The target is a DUF6966 domain-containing protein from Curtobacterium. Its site combines two helical stretches with a glycine-rich loop, and the binder is a helical miniprotein of 91 residues.

Target sequence: MGKQPRTVSALLAEVRGAVDEVRTVAAAEHDSARQGAATWLDSVFADVGTRAELRAAAKLALGLWGGMGSFSDANTREDGAAIDRLGRALTRARRSWFVREG

Starting binder: QEEEERRILMFLMLIAERFAKDLDPDFRKIIAFSLRELLRMLSNGGHSSEDVRDQVQFLMSLFFAYMRRKAAGFRERRRRRSDERKRRRRR

Folding the sequences together gives this model.
């Protein structure tokens, strides 16, 4: 039957898991700016419940990649995998045109 | 904690004075949201000095990234104009 449709809550959980990984690595490296970014991202997604809200939150968060080269430059080491995971989760959330509410 | 909050206010004033009109729309939204959340954190209590420091460091990193991007864009426009002048010449 193929894969189950993704839901807003499933995509949100993926984003939150990726943020937690970024926080964990940033804490281990004593990277105050990236720990702040993780907390900021928690706030961006705190009240997301609808597809429109998820897409808007993801658009805002992806601004860290598009114009903020230092976010990815600061992560060219062990953090690269965590940042790539987060970028993929945010991209899926931003392109959630076919996702069910729920 | 009071000294940290004073530094945050000075940082916010510098942001407002130097960049408010020049910020691109996406970056301005990120900064506005971050400032609003920082003020909420300070107003509600339950925050740590580490939480405030982390947010300030995050904001600082955003500004440095923005300035590097703006400087790179300026250099690209100068290079393009120079290339355009070279192409207009005929041999």
């Amino acid at each position: 039957m193929g894969k189950q449709p993704r839901t807003v809550s499933a995509l949100l959980a993926e984003v939150r898991g990726a943020v937690d990984e970024v926080r964990t690595v940033a804490a281990a490296e004593h990277d105050s700016a990236r720990q702040g970014a993780a907390t900021w991202l928690d706030s961006v997604f705190a009240d997301v419940g609808t597809r429109a809200e998820l897409r808007a939150a993801a658009k805002l968060a992806l601004g860290l990649w598009g114009g903020m080269g230092s976010f990815s430059d600061a992560n060219t080491r062990e953090d690269g995998a965590a940042i790539d995971r987060l970028g993929r989760a945010l991209t899926r959330a931003r392109r959630s045109w076919f996702v069910r509410e729920g | 904690q009071e000294e940290e909050e004073r530094r945050i206010l000075m940082f916010l004033m510098l942001i407002a004075e130097r960049f408010a009109k020049d910020l691109d729309p996406d970056f301005r939204k990120i900064i506005a949201f971050s400032l609003r959340e920082l003020l909420r954190m300070l107003s509600n209590g339950g925050h740590s000095s580490e939480d405030v420091r982390d947010q300030v460091q995050f904001l600082m990193s955003l500004f440095f990234a923005y300035m590097r991007r703006k400087a790179a864009g300026f250099r690209e426009r100068r290079r393009r104009r120079s290339d355009e002048r070279k192409r207009r010449r005929r041999r």

The binder's second helix lies against target Trp40, Ser43 and Leu60, while its third runs past target Ser32 and Gly36 toward the loop around Met68. All structures and binding outcomes here are computed, and none comes from an assay. Every swap is made in the binder, on the running best.

The first design combines E37N and Q55Y. Glu37 rests on target Ser43, and Gln55 hydrogen bonds to the backbone of target Gly36. Relative to the running best, this design is predicted to bind worse and is dropped. Asn37 hydrogen bonds to Ser43, while Tyr55 lies against target Thr39 and Trp40. Losing the backbone bond may contribute, but either swap could be responsible.

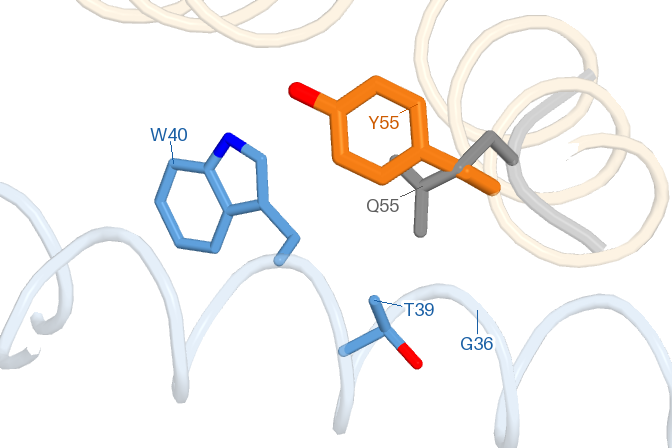
Q55Y beside target Gly36, Thr39 and Trp40, with the old side chain gray, the new one orange and target residues blue. In every panel, a dashed line is a polar contact in that particular model; the description keeps to bonds found in a majority of the models.

F33S replaces a ring that packs against target Trp40, Ser43, Val44 and Leu60. Our model estimates that the swap boosts binding, and it is kept. Ser33 touches Trp40 and hydrogen bonds to it, although binder Gln55 loses target Gly36 and binder Arg69 loses target Gly67. A small polar group may suit the tryptophan, whose ring NH can donate a hydrogen bond, better than a bulky ring does.

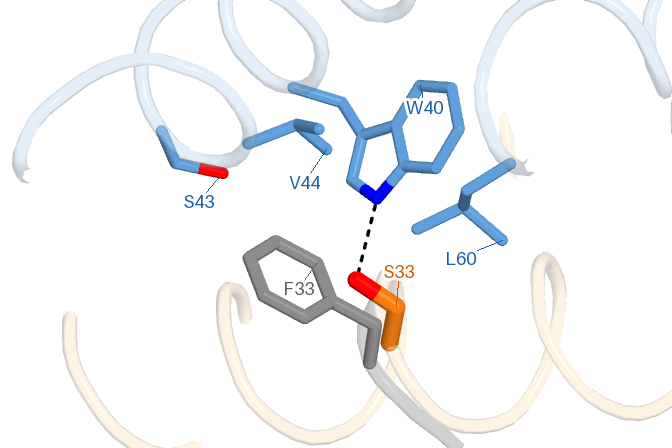
F33S among target Trp40, Ser43, Val44 and Leu60.

E37K reverses the charge next to target Ser43. Relative to the running best, it greatly weakens the predicted association and is discarded. No reliable binding pose emerges, so contacts cannot explain the loss.

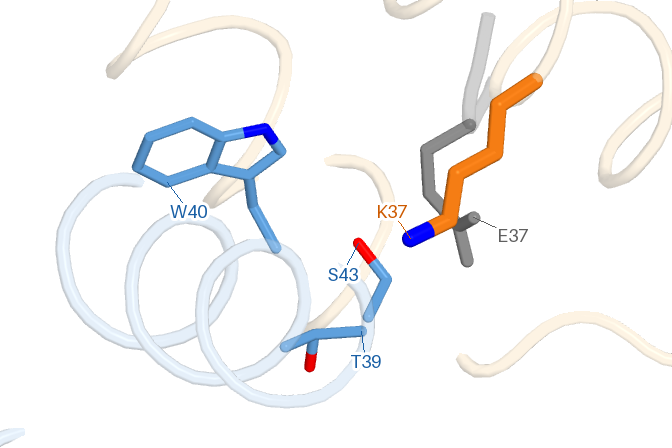
E37K overlaid on the earlier pose, near target Thr39, Trp40 and Ser43.

Next come D54R and L62E. Asp54 hydrogen bonds to target Ser32 and touches Gln35, while Leu62 meets target Met68. Following these swaps, the target is expected to be bound far worse, and neither is kept. The complex has no dependable pose. A long arginine in place of a short bonding partner, or a charge in place of a hydrophobic contact, could be the cause.

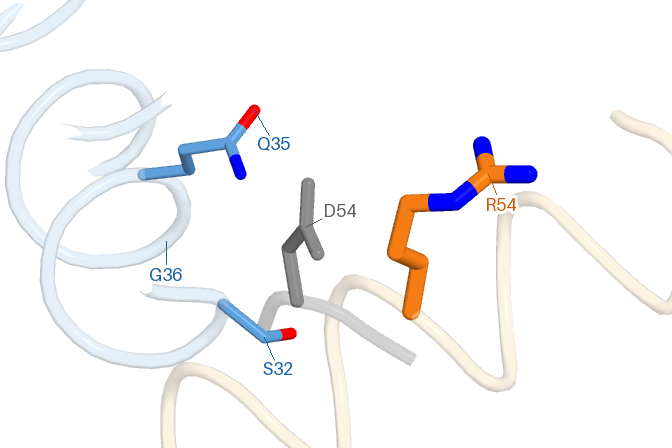
D54R overlaid on the earlier pose, near target Ser32, Gln35 and Gly36.

F27R, K29E and D54N arrive together. Phe27 lies on target Met68, Lys29 grazes target Leu60, and Asp54 bonds to target Ser32. With these swaps, the modelled hold on the target tightens, and all are carried forward. Arg27 still meets Met68 and adds a hydrogen bond to the backbone of target Gly66. Glu29 settles against Leu60, and Asn54 preserves the aspartate's contacts without its charge. Elsewhere, binder Ser33 stops packing on target Trp40, and binder Arg69 loses a bond to Gly66. No single swap can take the credit.

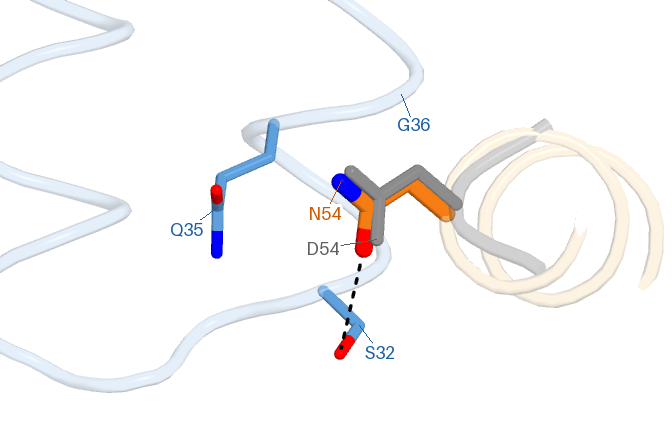
D54N beside target Ser32, Gln35 and Gly36.

Another design pairs E37R with F58M. Glu37 touches target Ser43, and Phe58 spreads over target Ala33, Gly36, Ala37, Trp40 and Leu64. Relative to the running best, the design is predicted to bind far worse and is set aside. Its pose is uncertain. Glycine and alanine leave a shallow helix surface that a flat ring may cover better than flexible methionine, though the arginine could also be responsible.

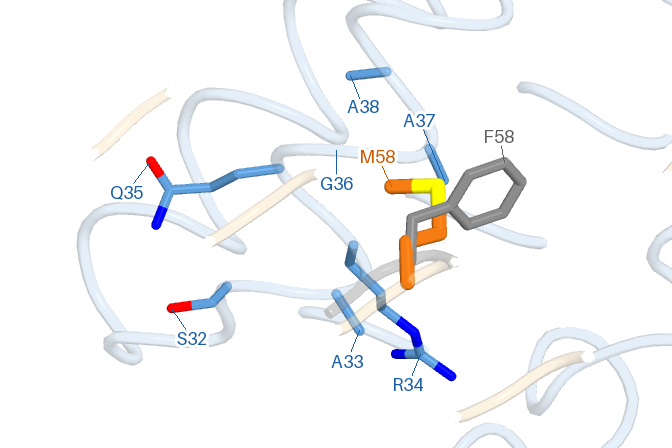
F58M overlaid on the earlier pose, along target Ser32 through Ala38.

S34A removes a hydroxyl that bonds to target Trp40, while K70D changes a residue with no lasting target contact. Our model estimates that the pair boosts binding, making this the running best. Ala34 only brushes Trp40, and Asp70 stays clear. Binder Ser33 packs on Trp40 again and binder Gln55 regains its bond to target Gly36, while binder Arg27 leaves target Met68. Alanine's preference for helices may help seat its neighbor, but the charge reversal may matter too.

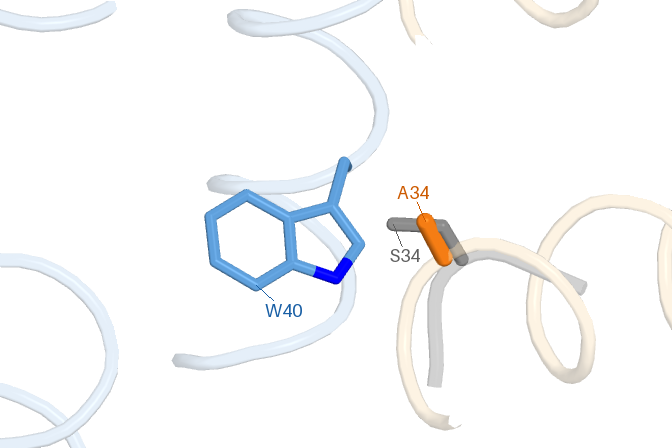
S34A beside target Trp40.

Q57D shortens a side chain lying on target Ser32 and Ala33. Relative to the running best, it leaves the predicted association about the same and is not adopted. Asp57 retains these contacts and adds a hydrogen bond to Ser32, which perhaps only replaces bonds to water.

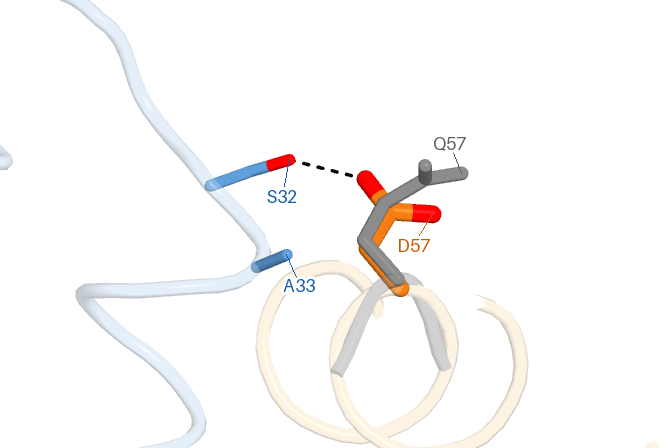
Q57D beside target Ser32 and Ala33.

A34M and A65L enlarge two alanines, the first just reaching target Trp40 and the second skimming target Met68 and Gly69. Following these swaps, the target is expected to be bound worse, so both alanines stay. Met34 packs against Trp40 and Leu65 against Gly69. The added contact does not pay, possibly because one or both positions lack room.

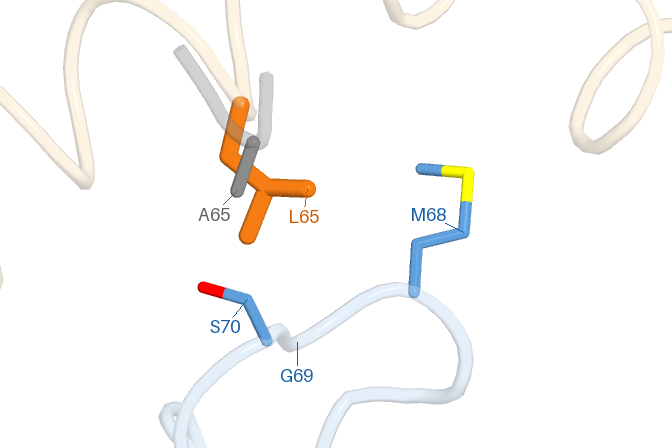
A65L near target Met68, Gly69 and Ser70.

D24S, I30L and E37K follow. Asp24 sits in a loop without steady target contact, Ile30 meets target Trp40, Leu60 and Gly63, and Glu37 touches target Ser43. With these swaps, the computed hold is essentially unchanged, and the running best stands. Ser24 stays away, Leu30 adds target Leu64, and Lys37 lies along target Thr39, Trp40 and Ser43. The lysine that was so costly earlier is tolerated here, which suggests that its effect depends on the rest of the binder.

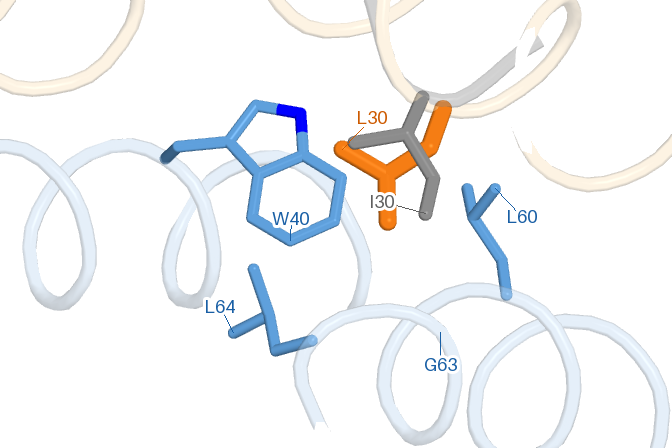
I30L among target Trp40, Leu60, Gly63 and Leu64.

L62R and R69A alter light contacts, Leu62 with target Leu64 and Arg69 with target Gly66 and Gly67. Relative to the running best, this design is predicted to bind worse and is dropped. Arg62 packs on Leu64, and Ala69 grazes target Met68. Binder Ser33 loses its packing on target Trp40, Gln55 its bond to target Gly36, and Phe58 its contact with target Ala33. Changes at the edge may thus unsettle the center.

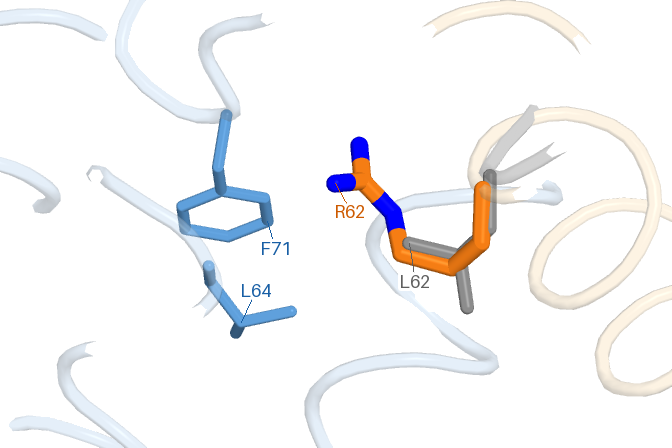
L62R near target Leu64 and Phe71.

I15L, in the first helix and away from the target, is paired with I30L, where isoleucine meets target Trp40, Leu60 and Gly63. Our model estimates little change in binding, and neither is kept. Leu15 makes no steady contact. Leu30 also reaches target Leu64 and Met68, and binder Arg27 returns to Met68, but these additions apparently contribute little.

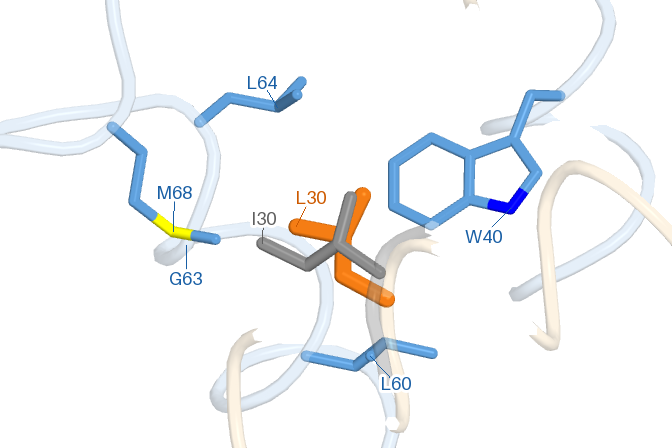
I30L with target Trp40, Leu60, Gly63, Leu64 and Met68.

A34K, L62N and R69K change residues that lightly touch target Trp40, Leu64 and the Gly66–Gly67 pair, respectively. Relative to the running best, they sharply weaken the predicted association and are discarded. No trustworthy pose is found. Crowding at binder position 34 or lost hydrophobic character at 62 would fit the earlier designs, but neither is isolated.

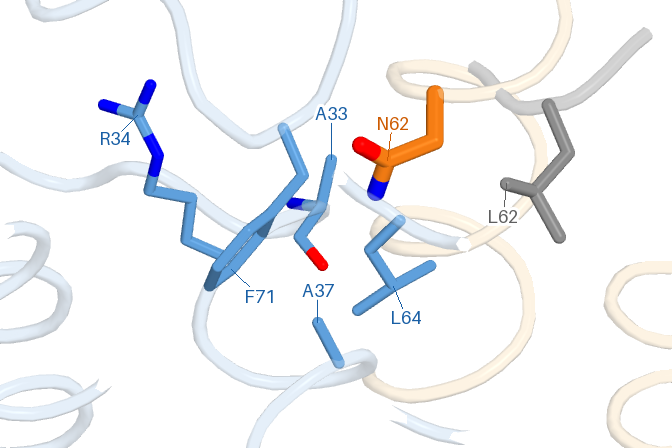
L62N overlaid on the earlier pose, near target Ala33, Arg34, Ala37, Leu64 and Phe71.

E2L and L14E in the first helix, and R91Q at the tail, replace residues with no persistent target contact. Following these swaps, the target is expected to be bound about as well as by the running best, which remains in place. The new residues also lie off the interface, which likely explains the indifference.

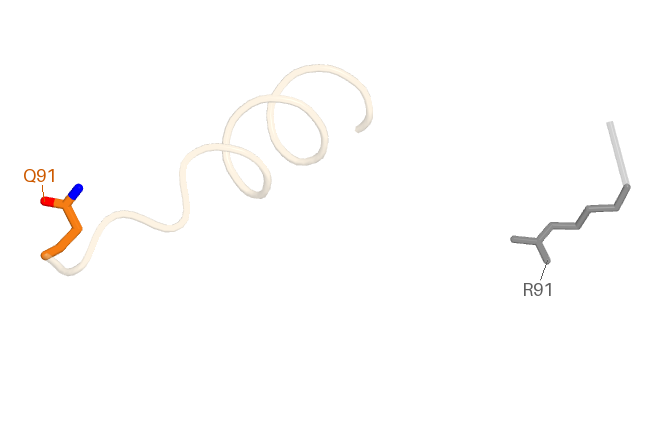
R91Q with the old binder overlaid on the new pose and no target residue near enough to draw.

S33L, N54L and R69K are tried together. Ser33 bonds to target Trp40, Asn54 rests on target Ser32 and Gln35, and Arg69 skims target Gly66 and Gly67. With these swaps, the modelled hold loosens greatly, and none is kept. Leu33 trades Trp40 for target Leu60, Leu54 keeps the same neighbors, and Lys69 loses touch. Binder Gln55 also lets go of target Gly36 and Thr39. The result fits a preference for serine over bulky hydrophobes at binder position 33, although placing leucine against polar Ser32 and Gln35 may also hurt.

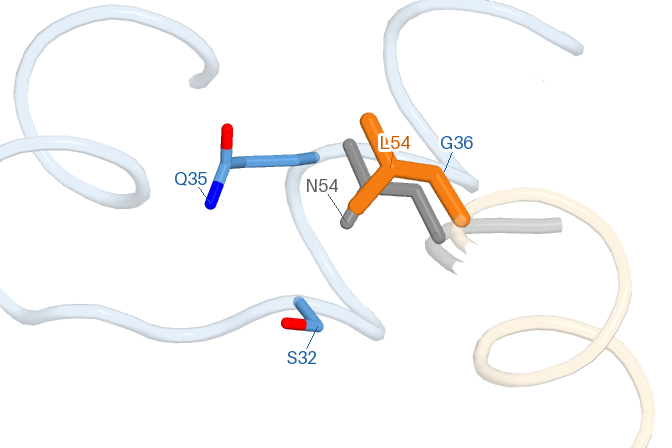
N54L beside target Ser32, Gln35 and Gly36.

I30L alone changes the branching of the side chain facing target Trp40, Leu60 and Gly63. Relative to the running best, the design is predicted to bind about the same, and isoleucine stays. Leu30 touches the same residues, suggesting that this hydrophobic patch accepts either shape.

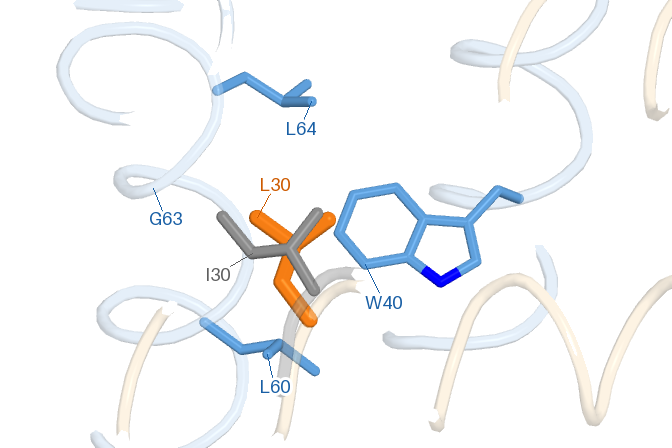
I30L near target Trp40, Leu60, Gly63 and Leu64.

E37H, N54T and F58V replace the glutamate on target Ser43, the asparagine on target Ser32 and Gln35, and the ring spanning target Ala33 to Trp40 and Leu64. Our model estimates that they greatly diminish binding, and they are dropped. The binder cannot be placed reliably. Valine is probably too small to cover the ring's surface, though the other swaps may share the blame.

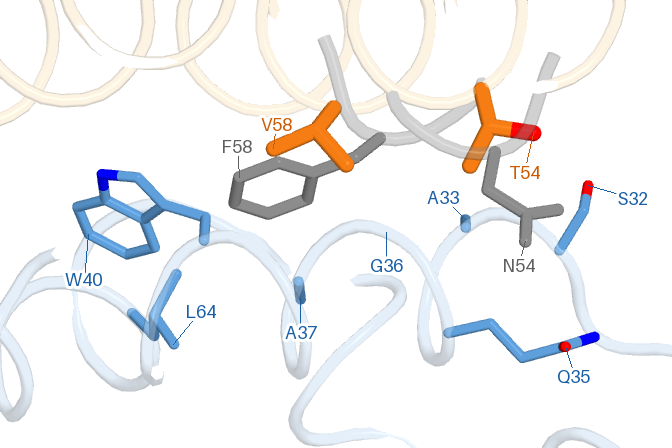
F58V and N54T near target Ser32, Ala33, Gln35, Gly36, Ala37, Trp40 and Leu64.

The best design overall carries F27R, K29E, F33S, S34A, D54N and K70D. It is predicted to bind far better than the starting binder, with a confidently modelled interface.

Final binder: QEEEERRILMFLMLIAERFAKDLDPDRREIIASALRELLRMLSNGGHSSEDVRNQVQFLMSLFFAYMRRDAAGFRERRRRRSDERKRRRRR

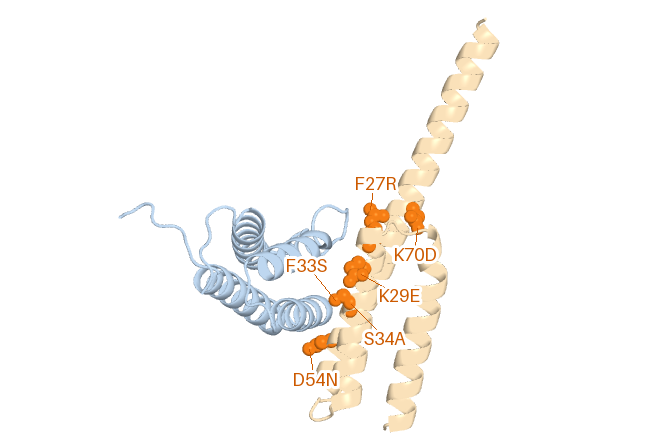
The final complex, with the target pale blue, the binder pale orange and side chains that differ from the start as orange spheres.

The predictions favor a binder built around target Trp40 and the shallow helix surface beside it. Binder position 30 supplies isoleucine or leucine to Trp40 and Leu60, position 33 a small hydrogen-bonding serine, and position 58 a phenylalanine across target Gly36 and Ala37. Around them, binder Glu29 meets target Leu60, Gln55 bonds to the target Gly36 backbone, and Asn54 and a polar residue at 57 face target Ser32. Glutamate is the safest choice at binder position 37, although lysine is tolerated in one setting.

The predictions disfavor phenylalanine at binder position 33. On the weaker evidence of combined swaps, they also argue against leucine there, large residues at 34 and 65, polar replacements for Leu62, and giving up the ring at 58. Extra contacts alone do not reliably improve predicted binding to this target.